# Swapping side chains on a minibinder for a DUF1847 protein

The target was a DUF1847 domain-containing protein from a Bacteroidia bacterium: MESEEKKIADAAAIYGYSREDLSTMEQARDAMRANEDRIAEIRAWAHNAGIKKIGIAHCAGLAKEATLVQELLSSEFDTLLAGCKVGRIKLDDLLNDGSQTLACNPIGQVKMLEKWGSQLNIVVGLCLGHDMIFNSHSHVPTTTLIVKDRKFKHNPMQALAQKQEL

The starting design was a 78-residue minibinder: SSPEDERRIREIVELFRRITGSSARDPELARLLREAFKESEGKPELERRYNAYIYMEMISPDLSDEDLEALLRIFLGQ

Backbone model:
């Protein structure tokens, strides 16, 4: 038993997996539900992981959807919404473009959720590029629930279905 | 946190209570503000203002711009 566990750990390390990665995978396997939606899978994963605090990062245009996700999770978890304009930073300070526009601030969303003590971050419809920045800076498990696609009401599978039609 | 920081924290908590009509979050707000003041100690004004925005928005994402600026003036001593 101990020898078998050591063999598995040694092979996983050769493949580049940390103990945290393996725990994430095991809990995802245990959270898999053949007839449930992604929100139910996230709830089961977070429950099995012993998570208490879930952060939700969203764009302003998806505030209603993010609030619904929060409501569905708040019976079991402590939750916090992080909107994309958090910190009220100016785009000019980042890009030196002379504008007076507030920047979308994925790093600020990470910072806010981290200060709050988030243990899992859910991405709800961040714009292209902003989701890349959020994902690369988030230091806790992070999963995307909604991919922003305005043309297809945030369902890019519809784009693929349309491409297949003649 | 300094006696001056504690005085500003009390002012912010009181103003927040008047804006929201509730004292339910006063202990949580005071705790978070102590952390915000500690984190901002010795930092440039731009960083202190940025941190204060993040903490205030974490506490209440629905604050108007005017209310948020009033809270920030107390935090920054302006």
């Amino acid at each position: 038993m101990e020898s078998e566990e050591k063999k598995i750990a040694d092979a996983a390390a050769i493949y580049g997996y940390s103990r945290e990665d393996l725990s994430t995978m095991e809990q995802a396997r245990d959270a898999m539900r053949a007839n449930e939606d992604r929100i139910a899978e996230i709830r089961a994963w977070a429950h099995n992981a012993g998570i208490k605090k879930i952060g939700i990062a969203h764009c302003a245009g998806l505030a209603k959807e993010a609030t619904l996700v929060q409501e569905l999770l708040s019976s079991e978890f402590d939750t916090l919404l992080a909107g994309c304009k958090v910190g009220r930073i100016k785009l000019d300070d980042l890009l030196n473009d002379g504008s007076q526009t507030l920047a979308c601030n994925p790093i600020g969303q990470v910072k806010m959720l981290e200060k709050w003590g988030s243990q899992l971050n859910i991405v709800v419809g961040l714009c292209l590029g902003h989701d890349m920045i959020f994902n690369s800076h988030s230091h806790v498990p992070t999963t995307t629930l909604i991919v922003k696609d305005r043309k297809f009401k945030h369902n890019p599978m519809q784009a693929l279905a349309q491409k297949q039609e003649l | 946190s300094s006696p001056e920081d504690e005085r500003r924290i009390r002012e912010i908590v009181e103003l927040f209570r008047r804006i929201t009509g509730s004292s339910a979050r006063d202990p949580e707000l005071a705790r978070l503000l102590r952390e915000a003041f500690k984190e901002s100690e010795g930092k440039p004004e731009l960083e202190r203002r940025y941190n204060a925005y993040i903490y205030m928005e974490m506490i209440s994402p629905d604050l108007s711009d005017e209310d948020l600026e009033a809270l920030l003036r107390i935090f920054l001593g302006q």

The site combined a target loop, running from K85 through V86, G87 and R88 to I89, with a helical surface bearing G108, K111, M112, K115 and W116. The target's L80 and N105 lay nearby. The binder laid helix 3 across this patch, while E39 on its helix 2 and D65 on its helix 4 paired with the target's K115 and R88, respectively.

All structures here were generated by a model, and their effects on binding were predicted, not measured. Each mutant was made from the best design so far, called the parent, and every swap was in the binder.

## The salt bridges flanking helix 3

The first mutant, E39D, was predicted to bind about as tightly as the starting design. Aspartate keeps glutamate's negative charge on a side chain one carbon shorter, and it still reached from helix 2 to form a salt bridge with the target's K115. The parent stayed as it was.

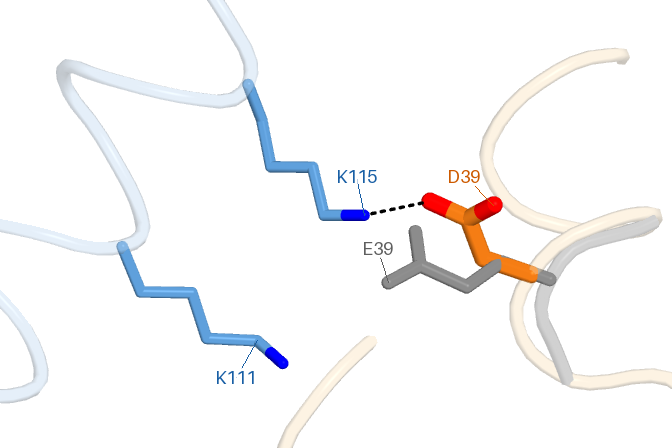
E39D beside the target's K111 and K115, with the old side chain in gray, the new one in orange and target residues in blue. These views use one predicted model apiece and draw its polar contacts as dashes; the text follows the consensus of the predictions, so the two can differ.

D65E, on helix 4, also left predicted binding essentially unchanged. Both acids formed a salt bridge with the target's R88, suggesting that this pairing could tolerate a little extra length. The swap was not kept.

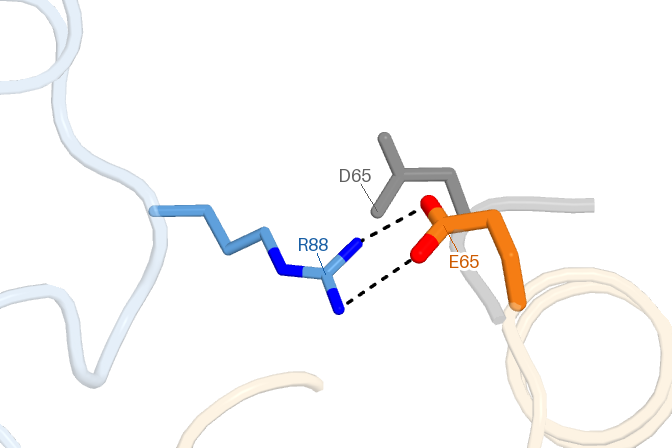
D65E with the target's R88.

## Helix 4 and the target loop

With L72A, further along helix 4, the design was predicted to bind more tightly. Neither leucine nor alanine had a lasting contact with the target, but the binder's L68 now rested against the target's R88. A smaller side chain may have let helix 4 settle differently. This mutant became the parent.

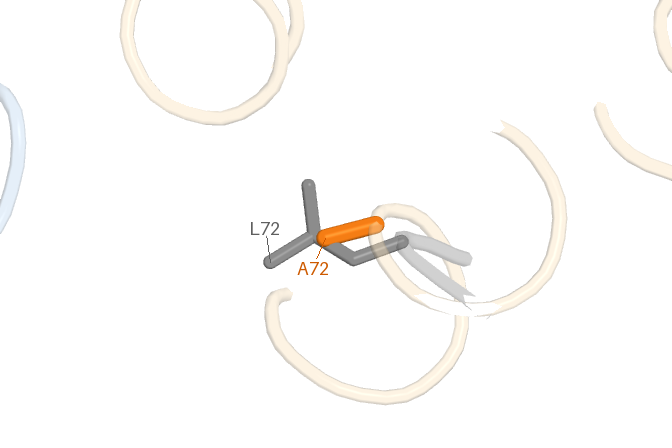
L72A, with no target residue near enough to be drawn.

## Helix 3 across the site

The E57R mutant was predicted to bind far more weakly. On helix 3, E57 had touched the target's V86, hydrogen-bonded to the backbone of G87 and formed a salt bridge with R88. With arginine, the binder could not be placed reliably on the target. Setting a positive charge beside R88 probably turned attraction into repulsion, and the parent kept E57.

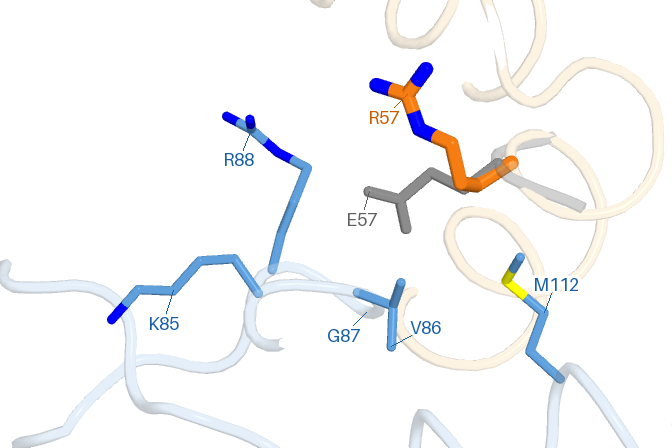
E57R among the target's K85, V86, G87, R88 and M112.

Y50R, earlier on the same helix, brought a large drop in predicted binding and was discarded. Tyrosine had lain against the target's G87, I89 and K111 and made a hydrogen bond to N105. The mutant gave no trustworthy bound arrangement to inspect. Arginine may have been a poor substitute because it lacks the aromatic ring and brings positive charge near a target lysine.

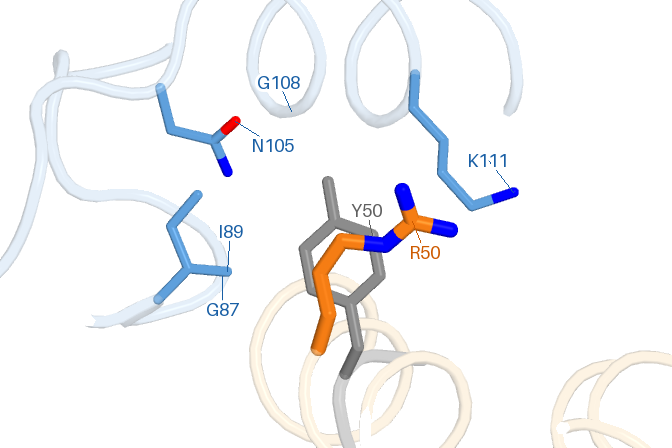
Y50R with the target's G87, I89, N105, G108 and K111.

The next mutant combined Y50T, Y53L and D65E, and was predicted to bind much more weakly. T50 still touched the target's G87 and I89, but lost K111 and the hydrogen bond to N105. L53 kept the tyrosine's contacts with target residues G87 and R88, and E65 kept the salt bridge to R88.

Elsewhere, the binder's L46 met the target's D93 and its R49 hydrogen-bonded to the backbone of R88, while its P61 left the target's L80. Since D65E alone had been neutral earlier, the lost tyrosines were the likelier cause, though their effects could not be separated. None of these swaps went forward.

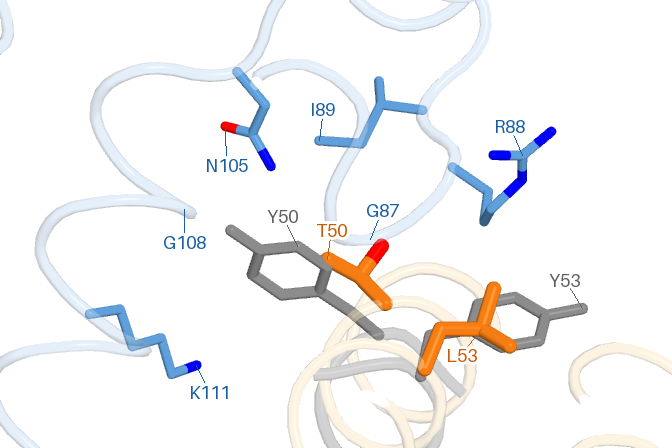
Y50T and Y53L beside the target's G87, R88, I89, N105, G108 and K111.

A52L gave a mutant that was predicted to bind more tightly, and it joined L72A in the parent. This helix 3 position had no persistent target contact before or after. However, the binder's M58 replaced its P61 against the target's L80, and the backbone of binder residue L63 gained a hydrogen bond to the target's R88. The larger leucine may have adjusted the binder's own packing.

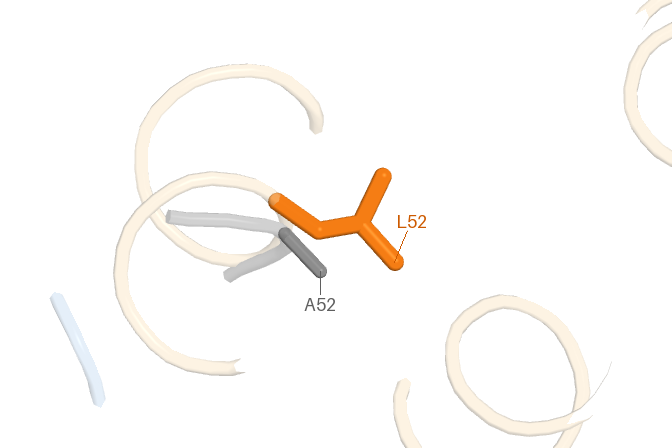
A52L, with no target residue within drawing range.

Together, Y53V, I54T and E57D weakened predicted binding. V53 and D57 preserved their predecessors' contacts with the target loop, including the salt bridge from position 57. I54 had touched the target's V86, M112 and K115, whereas the smaller, more polar threonine reached only M112. The binder's Y50 also lost the target's K111. Reduced hydrophobic packing was a plausible cause, but no swap was tested alone, and all were dropped.

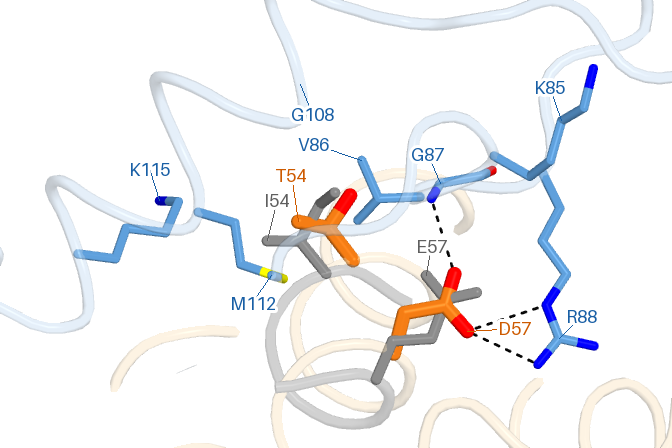
E57D and I54T near target residues including V86, G87, R88, M112 and K115.

## Around the target's K115 and R88

A mutant carrying E11R, E39D and M56V was predicted to bind more tightly. Position 11 on helix 1 and position 56 on helix 3 had no stable target contact in either form, and D39 maintained the salt bridge to the target's K115. The binder's I54 gained contact with the target's K111, and its P61 backbone hydrogen-bonded to the target's R88. This comparison could not divide the credit, and all three swaps entered the parent.

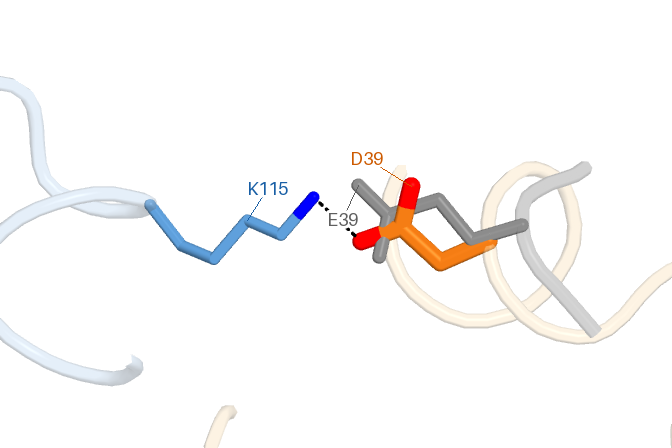
E39D next to the target's K115.

After the swap M58F on helix 3, the design was predicted to bind far more weakly. Methionine had nestled among the target's L80, M112, K115 and W116, whereas phenylalanine yielded no dependable model of the complex. Both are hydrophobic, so the trouble may have been shape: a rigid ring cannot bend into a space as methionine can. M58 stayed.

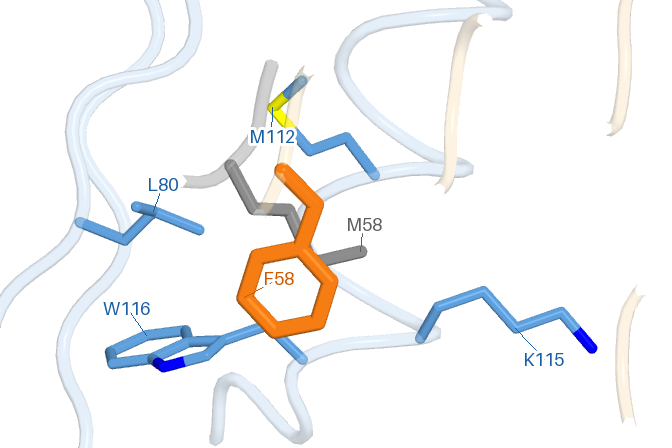
M58F among the target's L80, M112, K115 and W116.

On helix 4, L68N was predicted to weaken binding and was set aside. Asparagine touched the target's R88 as leucine had, but the binder's Y50 and N51 lost their interactions with the target's K111, and its I54 lost the target's V86. A small polar residue here may have disturbed how helix 3 sat on the site.

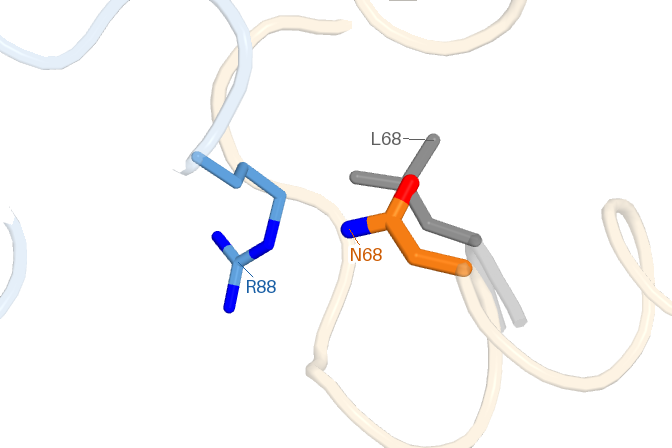
L68N beside the target's R88.

M58I made no appreciable difference to predicted binding. Isoleucine covered the same target residues as methionine, L80, M112, K115 and W116, consistent with room for a nonpolar side chain of similar size. The binder's I54 gained the target's G108, while its Y50, E57 and P61 lost interactions with the target's K111, V86 and R88, respectively. The parent retained methionine.

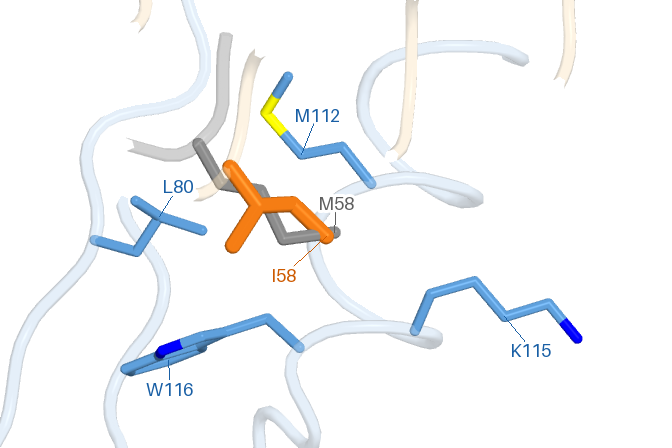
M58I with the target's L80, M112, K115 and W116.

Back on helix 2, the D39I mutant was predicted to bind much more weakly. Uncharged isoleucine could not replace the salt bridge to the target's K115 and found no lasting contact of its own. The binder's E57 also parted from the target's V86, and its P61 from R88. The charge pair appeared to be an important anchor, and D39 remained.

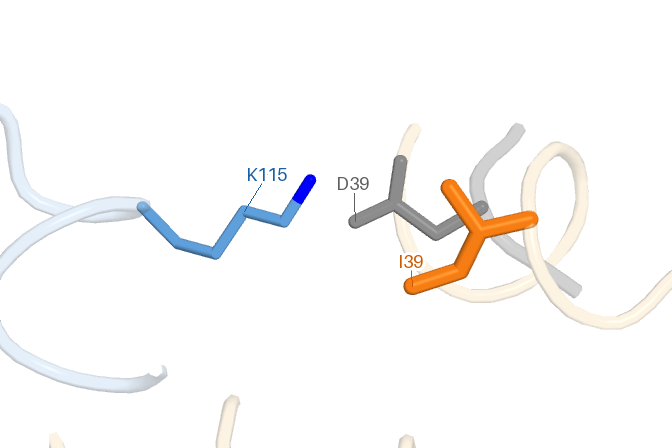
D39I near the target's K115.

D39E restored the starting residue, and this mutant was predicted to bind more weakly. The salt bridge to the target's K115 survived and the binder's I54 gained contact with that lysine, but its N51 lost the hydrogen bond to the target's K111. The two acids had been interchangeable in the starting design, so side-chain length seemed to matter only alongside the later swaps. The parent kept aspartate.

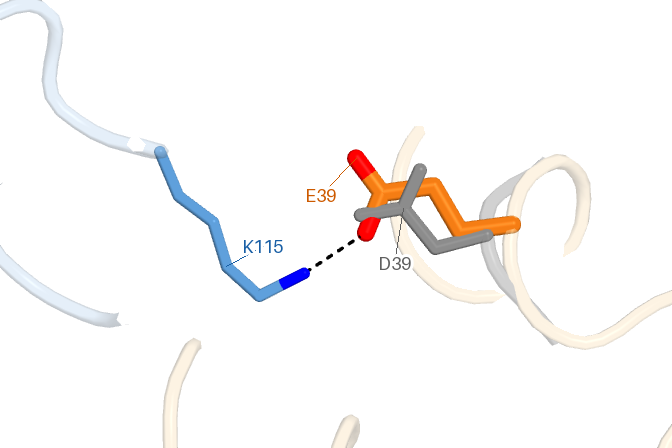
D39E alongside the target's K115.

With L68Q on helix 4, predicted binding fell sharply. Glutamine preserved leucine's contact with the target's R88 and even added a hydrogen bond to it. However, the binder's N51 lost its bond to the target's K111, and both I54 and E57 came away from the target's V86. The local gain apparently did not repay the losses along helix 3, and the swap was rejected.

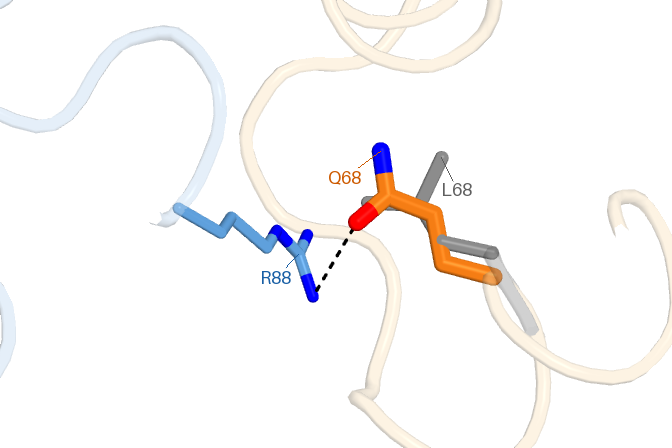
L68Q with the target's R88.

The L68E mutant was predicted to bind more weakly than the parent, which kept its leucine. Glutamate lay against the target's R88 and added a salt bridge, but the binder's P61 lost its backbone hydrogen bond to that arginine, and its E57 lost the target's V86. With the binder's E57 and D65 already paired to R88, another acid may have offered less than leucine's nonpolar surface.

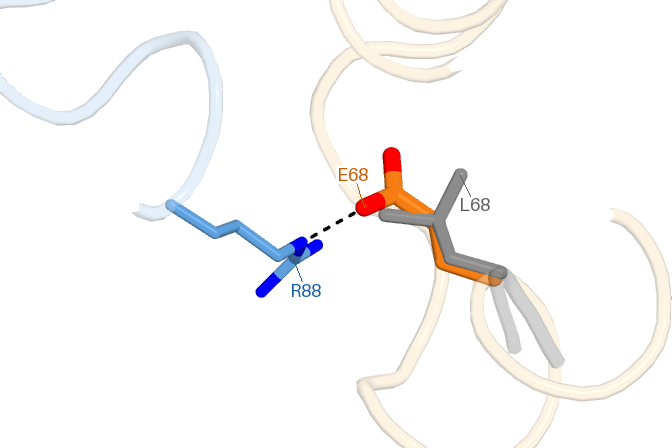
L68E next to the target's R88.

Swapping in glutamine on helix 3, M58Q, gave a design predicted to bind far more weakly. Q58 still touched the target's M112 and W116 but no longer L80 or K115, and the binder's E57 lost the target's V86. Glutamine is close to methionine in length, so its polar amide was probably a poor match for this largely hydrophobic patch. The swap was not adopted.

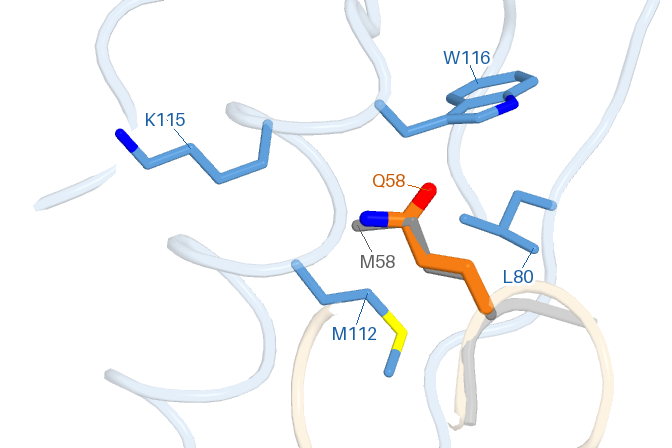
M58Q beside the target's L80, M112, K115 and W116.

## What this target wants from a binder

The best design carried E11R, E39D, A52L, M56V and L72A, and was predicted to bind far more tightly than the start, with a confidently modelled interface. Its sequence was: SSPEDERRIRRIVELFRRITGSSARDPELARLLREAFKDSEGKPELERRYNLYIYVEMISPDLSDEDLEALARIFLGQ

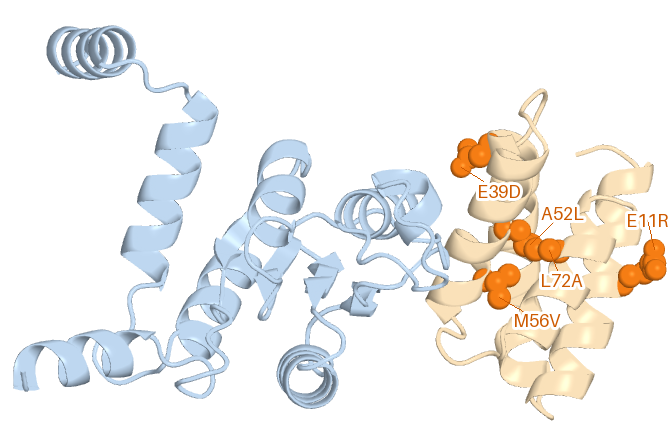
The final complex, with the target in pale blue, the binder in pale orange and side chains that differ from the start as orange spheres.

The predictions favored a nonpolar center on binder helix 3. That meant tyrosines at 50 and 53 against the target loop and isoleucine at 54 against the target's V86 and M112, although 53 and 54 were only changed in combinations. Position 58 suited methionine or isoleucine, while a ring or an amide was very costly. The binder's N51 and Y55 met the target's lysines but were never varied.

Around that center, the predictions favored acids facing the target's positive charges: aspartate at binder position 39 for K115, and glutamate at 57 plus either acid at 65 for R88. That arginine also took backbone hydrogen bonds from the binder's P61 and L63 and lay against its L68, where leucine beat every polar replacement tried, even those that added a bond.

The changes to avoid were arginine at 50 or 57, loss of the acid at 39, and polar side chains at 58 or 68. Every predicted improvement included a swap with no steady target contact, so the results favored preserving the chemistry of the interface while exploring the positions around it.